Interviewer: The target is the L-ribulose-5-phosphate 3-epimerase UlaE from bacterium 1XD42-8: MNTVEKAKEIVMHIHSPYLQIYPDIGNITNAAVAEGKDVLLDLNSGFGSLVAMHLKETKPGQFRDMMYGEGHVNFSEAIKTAWTMGVRRFVTEFWYQENDDWKDDVLFSRIFISRLLNKEQKNHA

The starting design is a 65-residue minibinder: RNGFRRVRVIDLGDRYAEIWRHERDGYYVVVSRDRRGRILSIHILHVDDDDVEETIALILLNLAQ

Folding the sequences together gives this model.
Amino acid sequence: MNTVEKAKEIVMHIHSPYLQIYPDIGNITNAAVAEGKDVLLDLNSGFGSLVAMHLKETKPGQFRDMMYGEGHVNFSEAIKTAWTMGVRRFVTEFWYQENDDWKDDVLFSRIFISRLLNKEQKNHA
Amino acid sequence: RNGFRRVRVIDLGDRYAEIWRHERDGYYVVVSRDRRGRILSIHILHVDDDDVEETIALILLNLAQ
């Protein structure tokens, strides 16, 4: 059994397919900017269906090769909104081109995002 | 130096995923690579231990798409 089949079995065992909405705030931000829409209103339209959230930094029309803090995503507000909707699983995500020097980037990215998540955990404790 | 240990490698066909654990802080990282070993993406999990396997499964499913 290959890895894809195993992943599908786990997801189907836990929840139905419509519970697999897994938004990325960077993609949502870029789409909202391109369409002149409010980022937080679009995120809230998924209320009750979000199982986790990807946290990717982006710039208008650009989705790769940048670090947290360098783009236009409002992570503080995105995390706050998701937490209020009941989301407790977050994944930082970034994409590389021809790069194998990842551990320092992970250490930085985790600290950046964890500070925001810890703030929401304290606010809702 | 960095304190990461590779705990698993998962074949996805045209790419593969490495699961790494940061030993001191106990969190997981998924590194996807093409067949030549170049990094495609990195995912850092911010989840409780009970959610790790499910979250990895969601990440792998998205990588296979």

Where does it sit?

Designer: Its fourth strand pairs with the target strand running from Arg89 to Tyr96. Its sheet covers the target helix bearing Trp102, Val106 and Arg110, and its own helix lies near the target's Tyr22 and Arg89. Every structure and change in binding here is predicted, not measured. Substitutions are always in the binder, and the partners they touch are the target's. Each step is compared with the baseline, the best design so far.

Interviewer: We begin with aspartate 11 to asparagine in the first strand and leucine 61 to alanine in the helix. Asp11 has no steady partner, and Leu61 rests on Lys8. Will these let the binder engage the target more strongly?

Designer: No, about as strongly in the prediction, so the baseline stays. Neither new residue holds a contact, suggesting that the touch on Lys8 matters little.

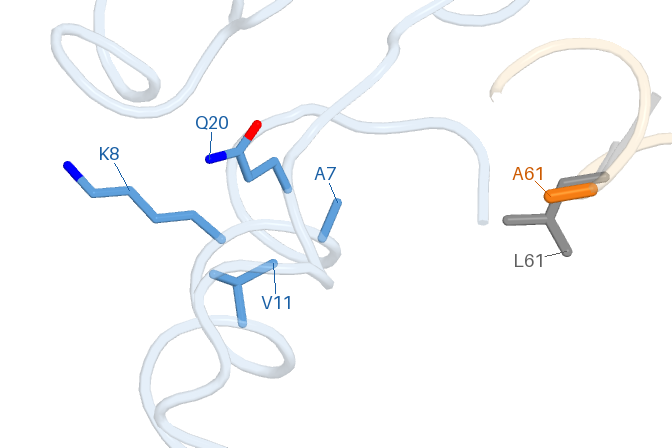
Leucine 61 to alanine near the target's Ala7 and Lys8, with the old side chain gray, the new one orange and target residues blue. Here and below, any dashes link polar atoms that lie close in one sampled model; a bond that most other predictions lack is treated as absent in the text.

Interviewer: Next come asparagine 2 to histidine and leucine 58 to glutamate. Asn2, in a loop, touches Lys103 and hydrogen-bonds to Asp104; Leu58, in the helix, leans on Tyr22. Is this a worse binder than the baseline?

Designer: No, it is predicted to bind better and becomes the baseline. His2 keeps both partners and adds Leu107. Glu58 keeps Tyr22 and forms a salt bridge with Arg89, which the binder's Thr55 now hydrogen-bonds to. Either substitution could be responsible.

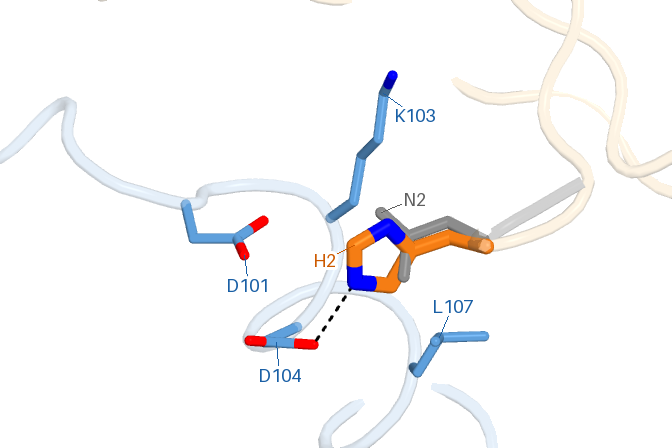
Asparagine 2 to histidine beside the target's Lys103, Asp104 and Leu107.

Interviewer: What's the verdict on histidine 46 to phenylalanine with aspartate 51 to glutamate? His46, in the fourth strand, pairs backbones with Phe90, hydrogen-bonds to Thr92 and touches Val91, Arg110, Ile113 and Leu117. Asp51, in the helix, touches Arg89.

Designer: Neutral. Predicted binding is unchanged, and neither is kept. Phe46 fills the same largely hydrophobic site and reaches Ser114, perhaps offsetting the lost Thr92 hydrogen bond. Glu51 still touches Arg89.

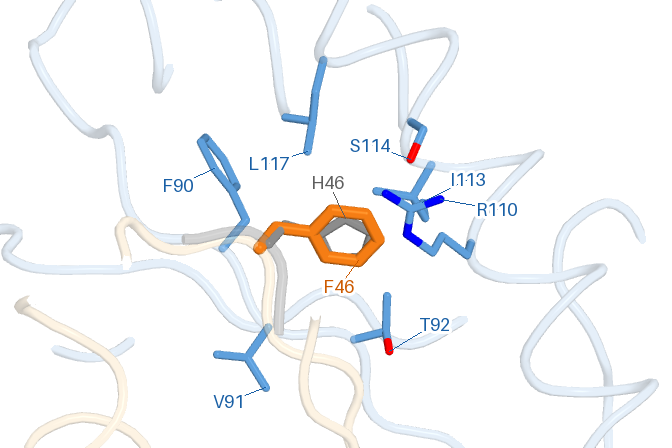
Histidine 46 to phenylalanine among the target's Phe90, Thr92, Ile113 and Leu117.

Interviewer: Asn62, in the helix, has no steady partner. Is asparagine 62 to arginine better, worse or the same?

Designer: The same, as modelled, so it isn't adopted. Arg62 reaches the target's His54, but that contact alone apparently adds little.

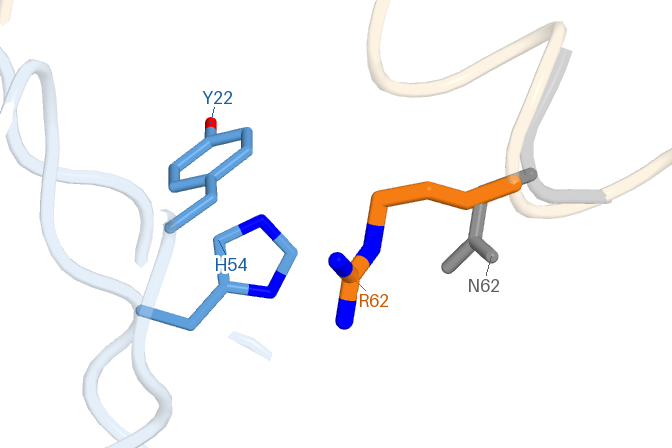
Asparagine 62 to arginine near the target's Tyr22 and His54.

Interviewer: Phe4, in the first strand, covers Lys103, Val106 and Leu107. Is phenylalanine 4 to leucine an upgrade or a downgrade?

Designer: Neither; a predicted sideways move, and Phe4 stays. Leucine loses Leu107 but keeps the other two, so a smaller hydrophobic group seems sufficient.

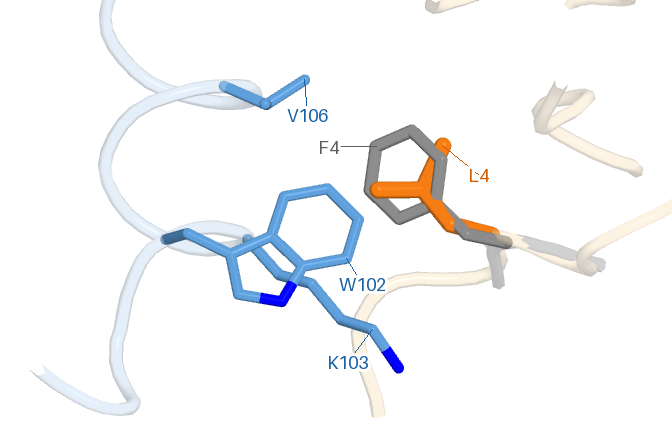
Phenylalanine 4 to leucine by the target's Lys103 and Val106, with the old binder laid onto the new pose.

Interviewer: Take valine 29 to alanine, leucine 45 to phenylalanine and valine 47 to alanine. Val29, in the third strand, touches Val106; Leu45, in the fourth, has a backbone hydrogen bond to Arg110; Val47, in the following loop, touches Arg89. Is this worth pursuing?

Designer: No, it is predicted to bind worse. Phe45 finds Val91, but Ala29 only grazes Trp102 and Val106, Ala47 lets go, and the binder's His46 loses its pairing with Phe90. Thinner packing and a loosened strand may both contribute.

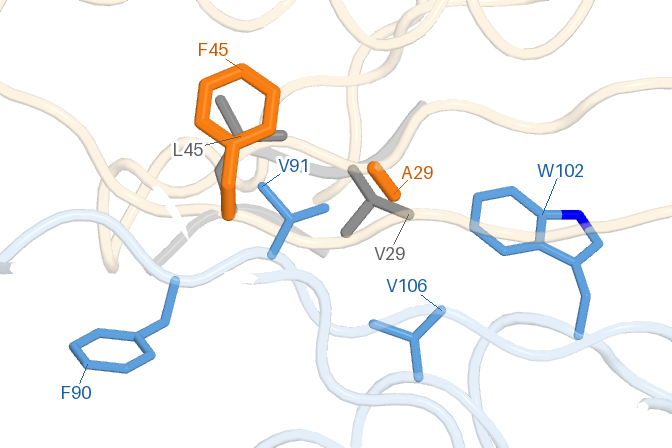
Leucine 45 to phenylalanine and valine 29 to alanine, with the target's Phe90, Val91, Trp102 and Val106.

Interviewer: Ser41, in the fourth strand, lies against Trp95, and Glu58 meets Tyr22 and Arg89. Will serine 41 to threonine with glutamate 58 to glutamine strengthen binding?

Designer: No, computed binding is about as strong, and the baseline stands. Trp95 and Tyr22 stay in contact, while Arg89 loses both the salt bridge and the bond from the binder's Thr55. These seem dispensable here, though a new backbone bond from the binder's Leu40 to Tyr96 may compensate.

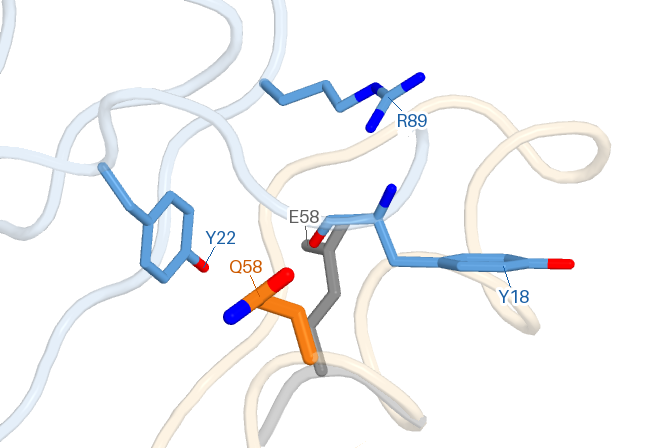
Glutamate 58 to glutamine near the target's Tyr22 and Arg89.

Interviewer: Now tyrosine 27 to aspartate, arginine 38 to histidine and isoleucine 44 to tryptophan. Tyr27, in the third strand, rests on Arg110; Arg38, in a loop, hydrogen-bonds to Gln97; Ile44, in the fourth strand, pairs with Thr92 and touches Val106. Is this a worse binder?

Designer: Yes, it is expected to bind worse. Asp27 gains a salt bridge with Arg110, but His38 has no partner. Trp44 trades Val106 for Arg110, and the binder's His46 loses Arg110 and Ile113. The bulky ring may crowd its neighbour, though its effect isn't isolated.

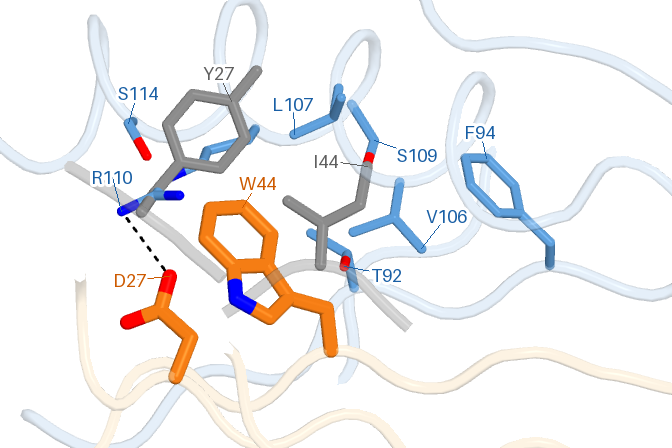
Isoleucine 44 to tryptophan and tyrosine 27 to aspartate around the target's Thr92, Val106 and Arg110.

Interviewer: What's the verdict on isoleucine 44 to alanine alone, at that same contact with Thr92 and Val106?

Designer: Neutral in the prediction, so Ile44 stays. Alanine gives up the side-chain packing but keeps the backbone bonding to Thr92, which is probably what matters more here.

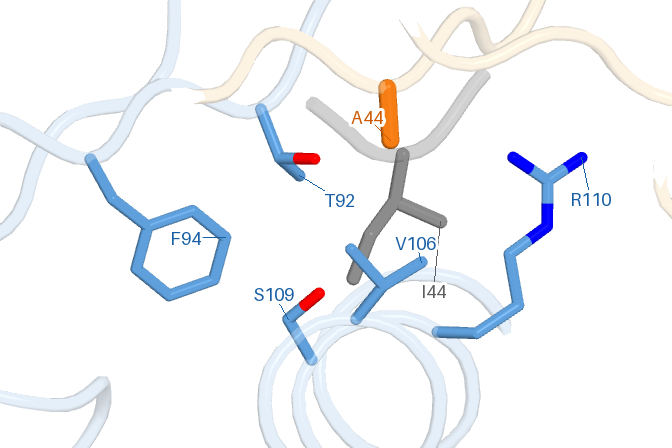
Isoleucine 44 to alanine near the target's Thr92 and Val106.

Interviewer: Consider phenylalanine 4 to tyrosine, serine 41 to asparagine and isoleucine 59 to arginine. Phe4 covers Lys103, Val106 and Leu107, Ser41 touches Trp95, and Ile59, in the helix, touches Val91. Better, worse or the same?

Designer: Worse, as predicted. All those contacts persist, and Arg59 adds hydrogen bonds to the target's Tyr22 and His54. However, the binder's Asp51 and Glu54 lose Arg89. Placing polar groups against hydrophobic surface may cost more than the new bonds return.

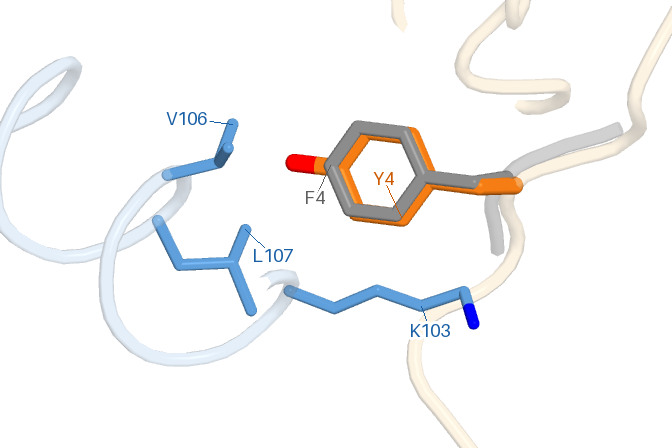
Phenylalanine 4 to tyrosine against the target's Lys103, Val106 and Leu107.

Interviewer: What about tyrosine 27 to aspartate, histidine 46 to tyrosine and valine 47 to aspartate? Tyr27 rests on Arg110, His46 sits by Phe90, Ile113 and Leu117, and Val47 touches Arg89. Upgrade or downgrade?

Designer: A large predicted downgrade. Asp27 bridges to Arg110, but Asp47 holds nothing, and Tyr46 keeps only Arg110, losing the hydrophobic site and the Phe90 pairing. That end of the strand seems to come loose, though no single substitution can be blamed.

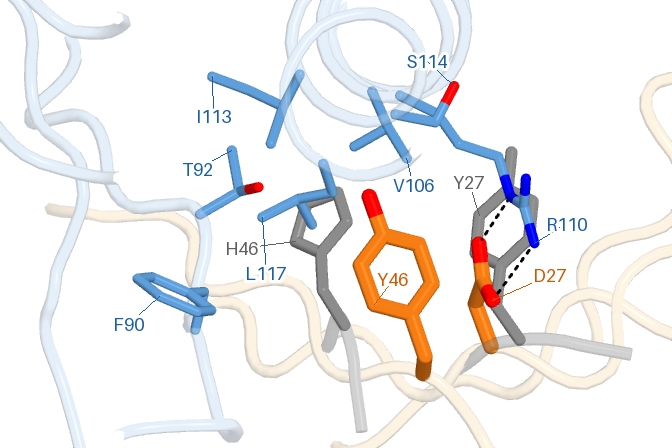
Histidine 46 to tyrosine and tyrosine 27 to aspartate, with the target's Phe90, Arg110, Ile113 and Leu117.

Interviewer: Is tyrosine 27 to phenylalanine, at that Arg110 contact, worth pursuing?

Designer: Not for binding, which is unchanged in the model. Phe27 keeps Arg110 and adds Val106, so the hydroxyl looks unnecessary. The baseline stays.

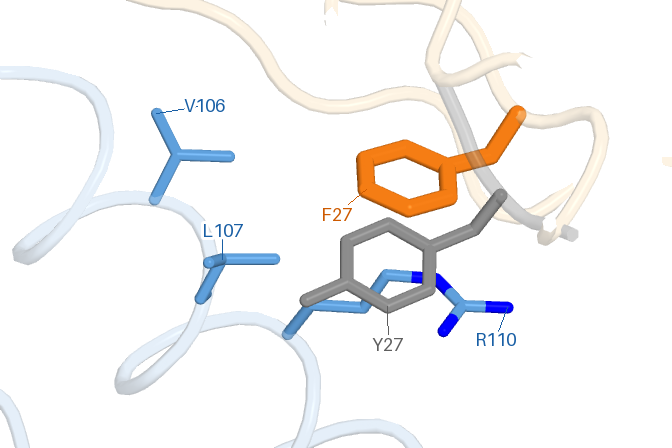
Tyrosine 27 to phenylalanine beside the target's Val106 and Arg110.

Interviewer: Next are isoleucine 42 to serine, histidine 46 to phenylalanine and glutamate 54 to glutamine. Ile42, in the fourth strand, pairs with Phe94 and touches Trp102 and Val106. His46 sits by Phe90, Ile113 and Leu117, and Glu54, in the helix, bridges to Arg89. Will the binder engage more strongly?

Designer: Yes, more strongly in the prediction, and all three enter the baseline. Ser42 keeps the pairing and hydrogen-bonds to Tyr96, while the binder's Phe4 and Val29 now reach Trp102. Phe46 again fills its site, and Gln54 only brushes Arg89. The smaller serine may let the sheet settle closer, but the credit can't be divided.

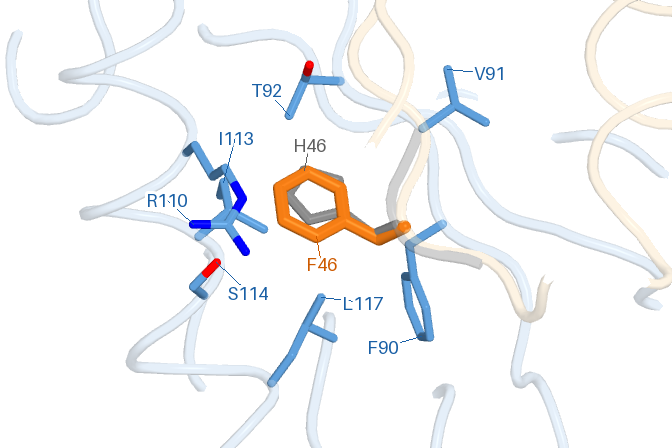
Histidine 46 to phenylalanine with the target's Phe90, Arg110, Ile113 and Leu117.

Interviewer: Then aspartate 25 to valine, valine 29 to isoleucine and leucine 40 to alanine. Asp25, in a loop, grazes Arg110; Val29 touches Trp102 and Val106; Leu40, in the fourth strand, touches Trp95 and pairs with Tyr96. Is this a worse binder?

Designer: No, it is predicted to bind about the same, and none is kept. Val25 remains marginal, Ile29 keeps only Val106, and Ala40 loses Trp95. The surviving backbone bond to Tyr96 may be enough at that position.

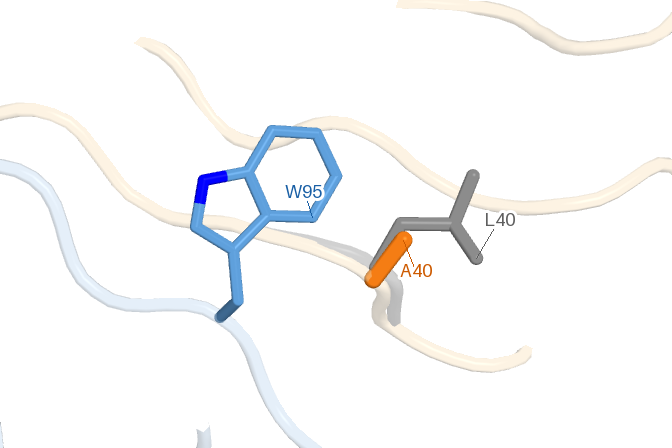
Leucine 40 to alanine beside the target's Trp95.

Interviewer: Phe46 touches Phe90, Thr92, Arg110, Ile113, Ser114 and Leu117. What's the verdict on phenylalanine 46 to leucine?

Designer: Neutral, as computed, so Phe46 remains. Leucine keeps the strand pairing along with Phe90, Ile113 and Leu117, which are probably the partners that count.

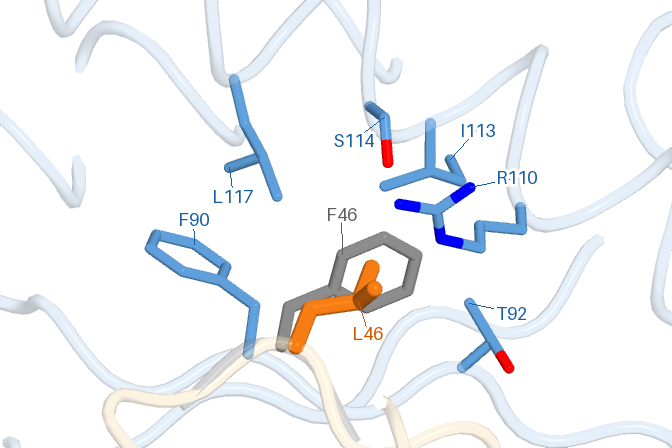
Phenylalanine 46 to leucine among the target's Phe90, Ile113 and Leu117.

Interviewer: Take histidine 22 to glutamine, isoleucine 44 to proline and phenylalanine 46 to asparagine. His22, in the second strand, skims Leu107. Ile44 now touches Thr92, Val106, Ser109 and Arg110, and Phe46 fills its hydrophobic site. Better, worse or the same?

Designer: Worse, by prediction. Gln22 changes little, Pro44 loses Ser109 and Arg110, and Asn46 hydrogen-bonds to Arg110 but loses Ile113. The modelled pairing survives, yet proline suits strands poorly and asparagine covers hydrophobic surface badly, so either may be costly.

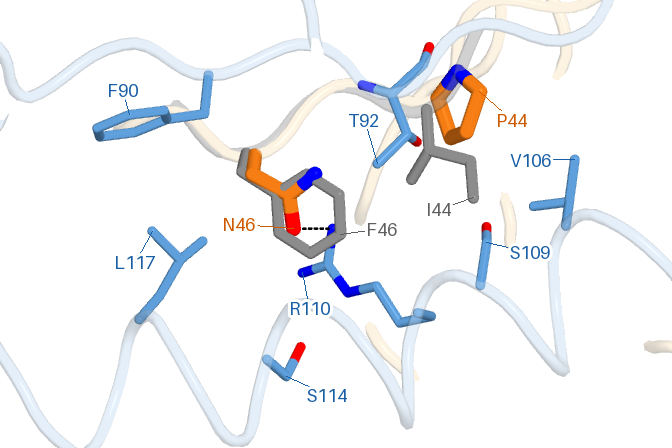
Phenylalanine 46 to asparagine and isoleucine 44 to proline, with the target's Phe90, Thr92, Arg110 and Leu117.

Interviewer: Asn62 still has no steady partner. On this baseline, is asparagine 62 to arginine an upgrade or a downgrade?

Designer: A predicted upgrade, and it is carried forward. Arg62 now forms a salt bridge with Glu93 and hydrogen-bonds to the target's His54 and Tyr22 backbone. Earlier it merely touched His54, so the intervening substitutions presumably help it reach this polar cluster.

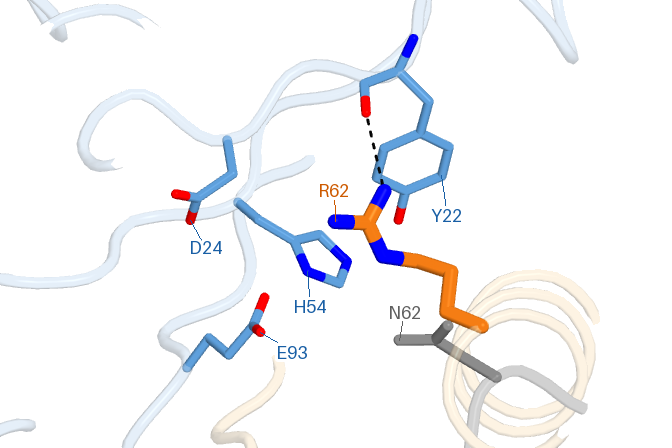
Asparagine 62 to arginine among the target's Tyr22, His54 and Glu93.

Interviewer: Now histidine 2 to phenylalanine, glutamate 58 to threonine and leucine 63 to isoleucine. His2 hydrogen-bonds to Asp104, Glu58 meets Tyr22 and Arg89, and Leu63, in the helix, touches Trp95. Worth pursuing?

Designer: No, modelled binding is worse. Phe2 packs in the same place but cannot make that hydrogen bond, Thr58 loses Arg89, and Ile63 nearly leaves Trp95. Losing the Arg89 bridge was tolerated earlier, so the other losses may matter more.

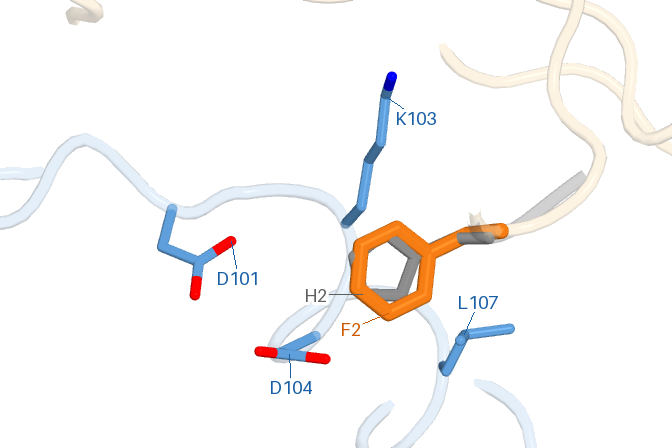
Histidine 2 to phenylalanine beside the target's Lys103, Asp104 and Leu107.

Interviewer: Phe4 now covers Trp102, Lys103, Val106 and Leu107. Will phenylalanine 4 to tyrosine alone let the binder engage more strongly?

Designer: No, less strongly in the prediction. Tyr4 touches the same residues, so the contacts don't explain it. The hydroxyl may be partly buried without a partner, which would fit leucine being tolerated and the earlier tyrosine variant faring worse.

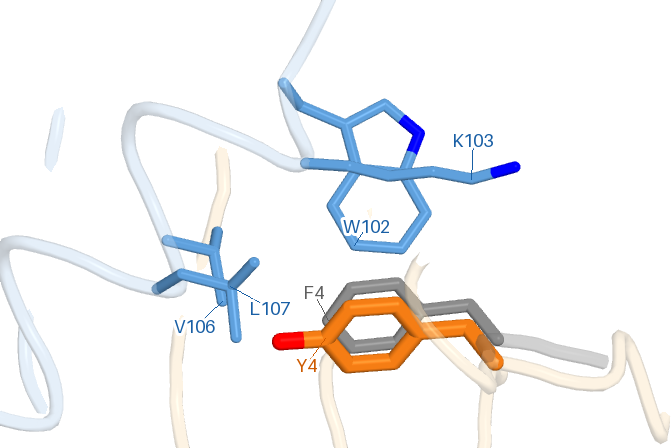
Phenylalanine 4 to tyrosine against the target's Trp102, Lys103, Val106 and Leu107.

Interviewer: Which design is best overall?

Designer: The one carrying His2, Ser42, Phe46, Gln54, Glu58 and Arg62. It has a confidently modelled interface and is predicted to bind far better than the start. Its sequence is: RHGFRRVRVIDLGDRYAEIWRHERDGYYVVVSRDRRGRILSSHILFVDDDDVEQTIAEILLRLAQ

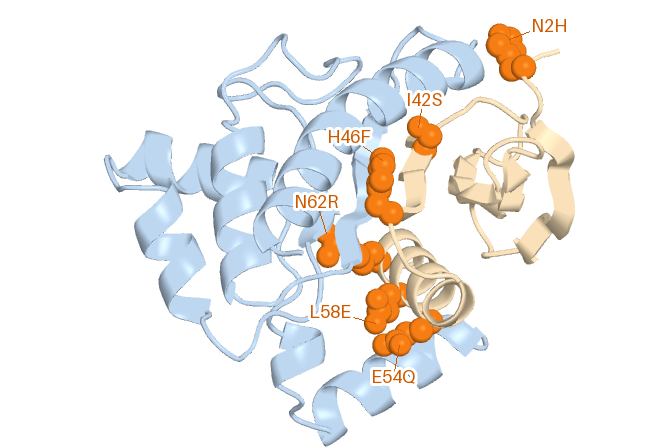
The whole final complex, with the target pale blue, the binder pale orange and side chains that differ from the start as orange spheres.

Interviewer: So what does this target want from a binder?

Designer: The predictions favor an intact edge strand, with binder positions 40, 42, 44 and 46 paired to the target's Tyr96, Phe94, Thr92 and Phe90. Position 46 suits phenylalanine or leucine against Ile113 and Leu117, though histidine also serves. Position 44 accepts isoleucine or alanine, and serine fits at 42. Over the target's helix, they favor a nonpolar side chain at 4, valine or isoleucine at 29, an aromatic ring at 27 and a hydrogen-bonding residue at 2 for Asp104.

On the binder's helix, arginine at 62 has the clearest support, provided it reaches the target's Glu93 and His54, while the charge at 58 looks optional. The predictions argue against tyrosine at 4. Less certainly, since these come only in combinations, they disfavor tryptophan or proline at 44, tyrosine or asparagine at 46, aspartate at 27, arginine at 59 and replacing Val47 with alanine or aspartate.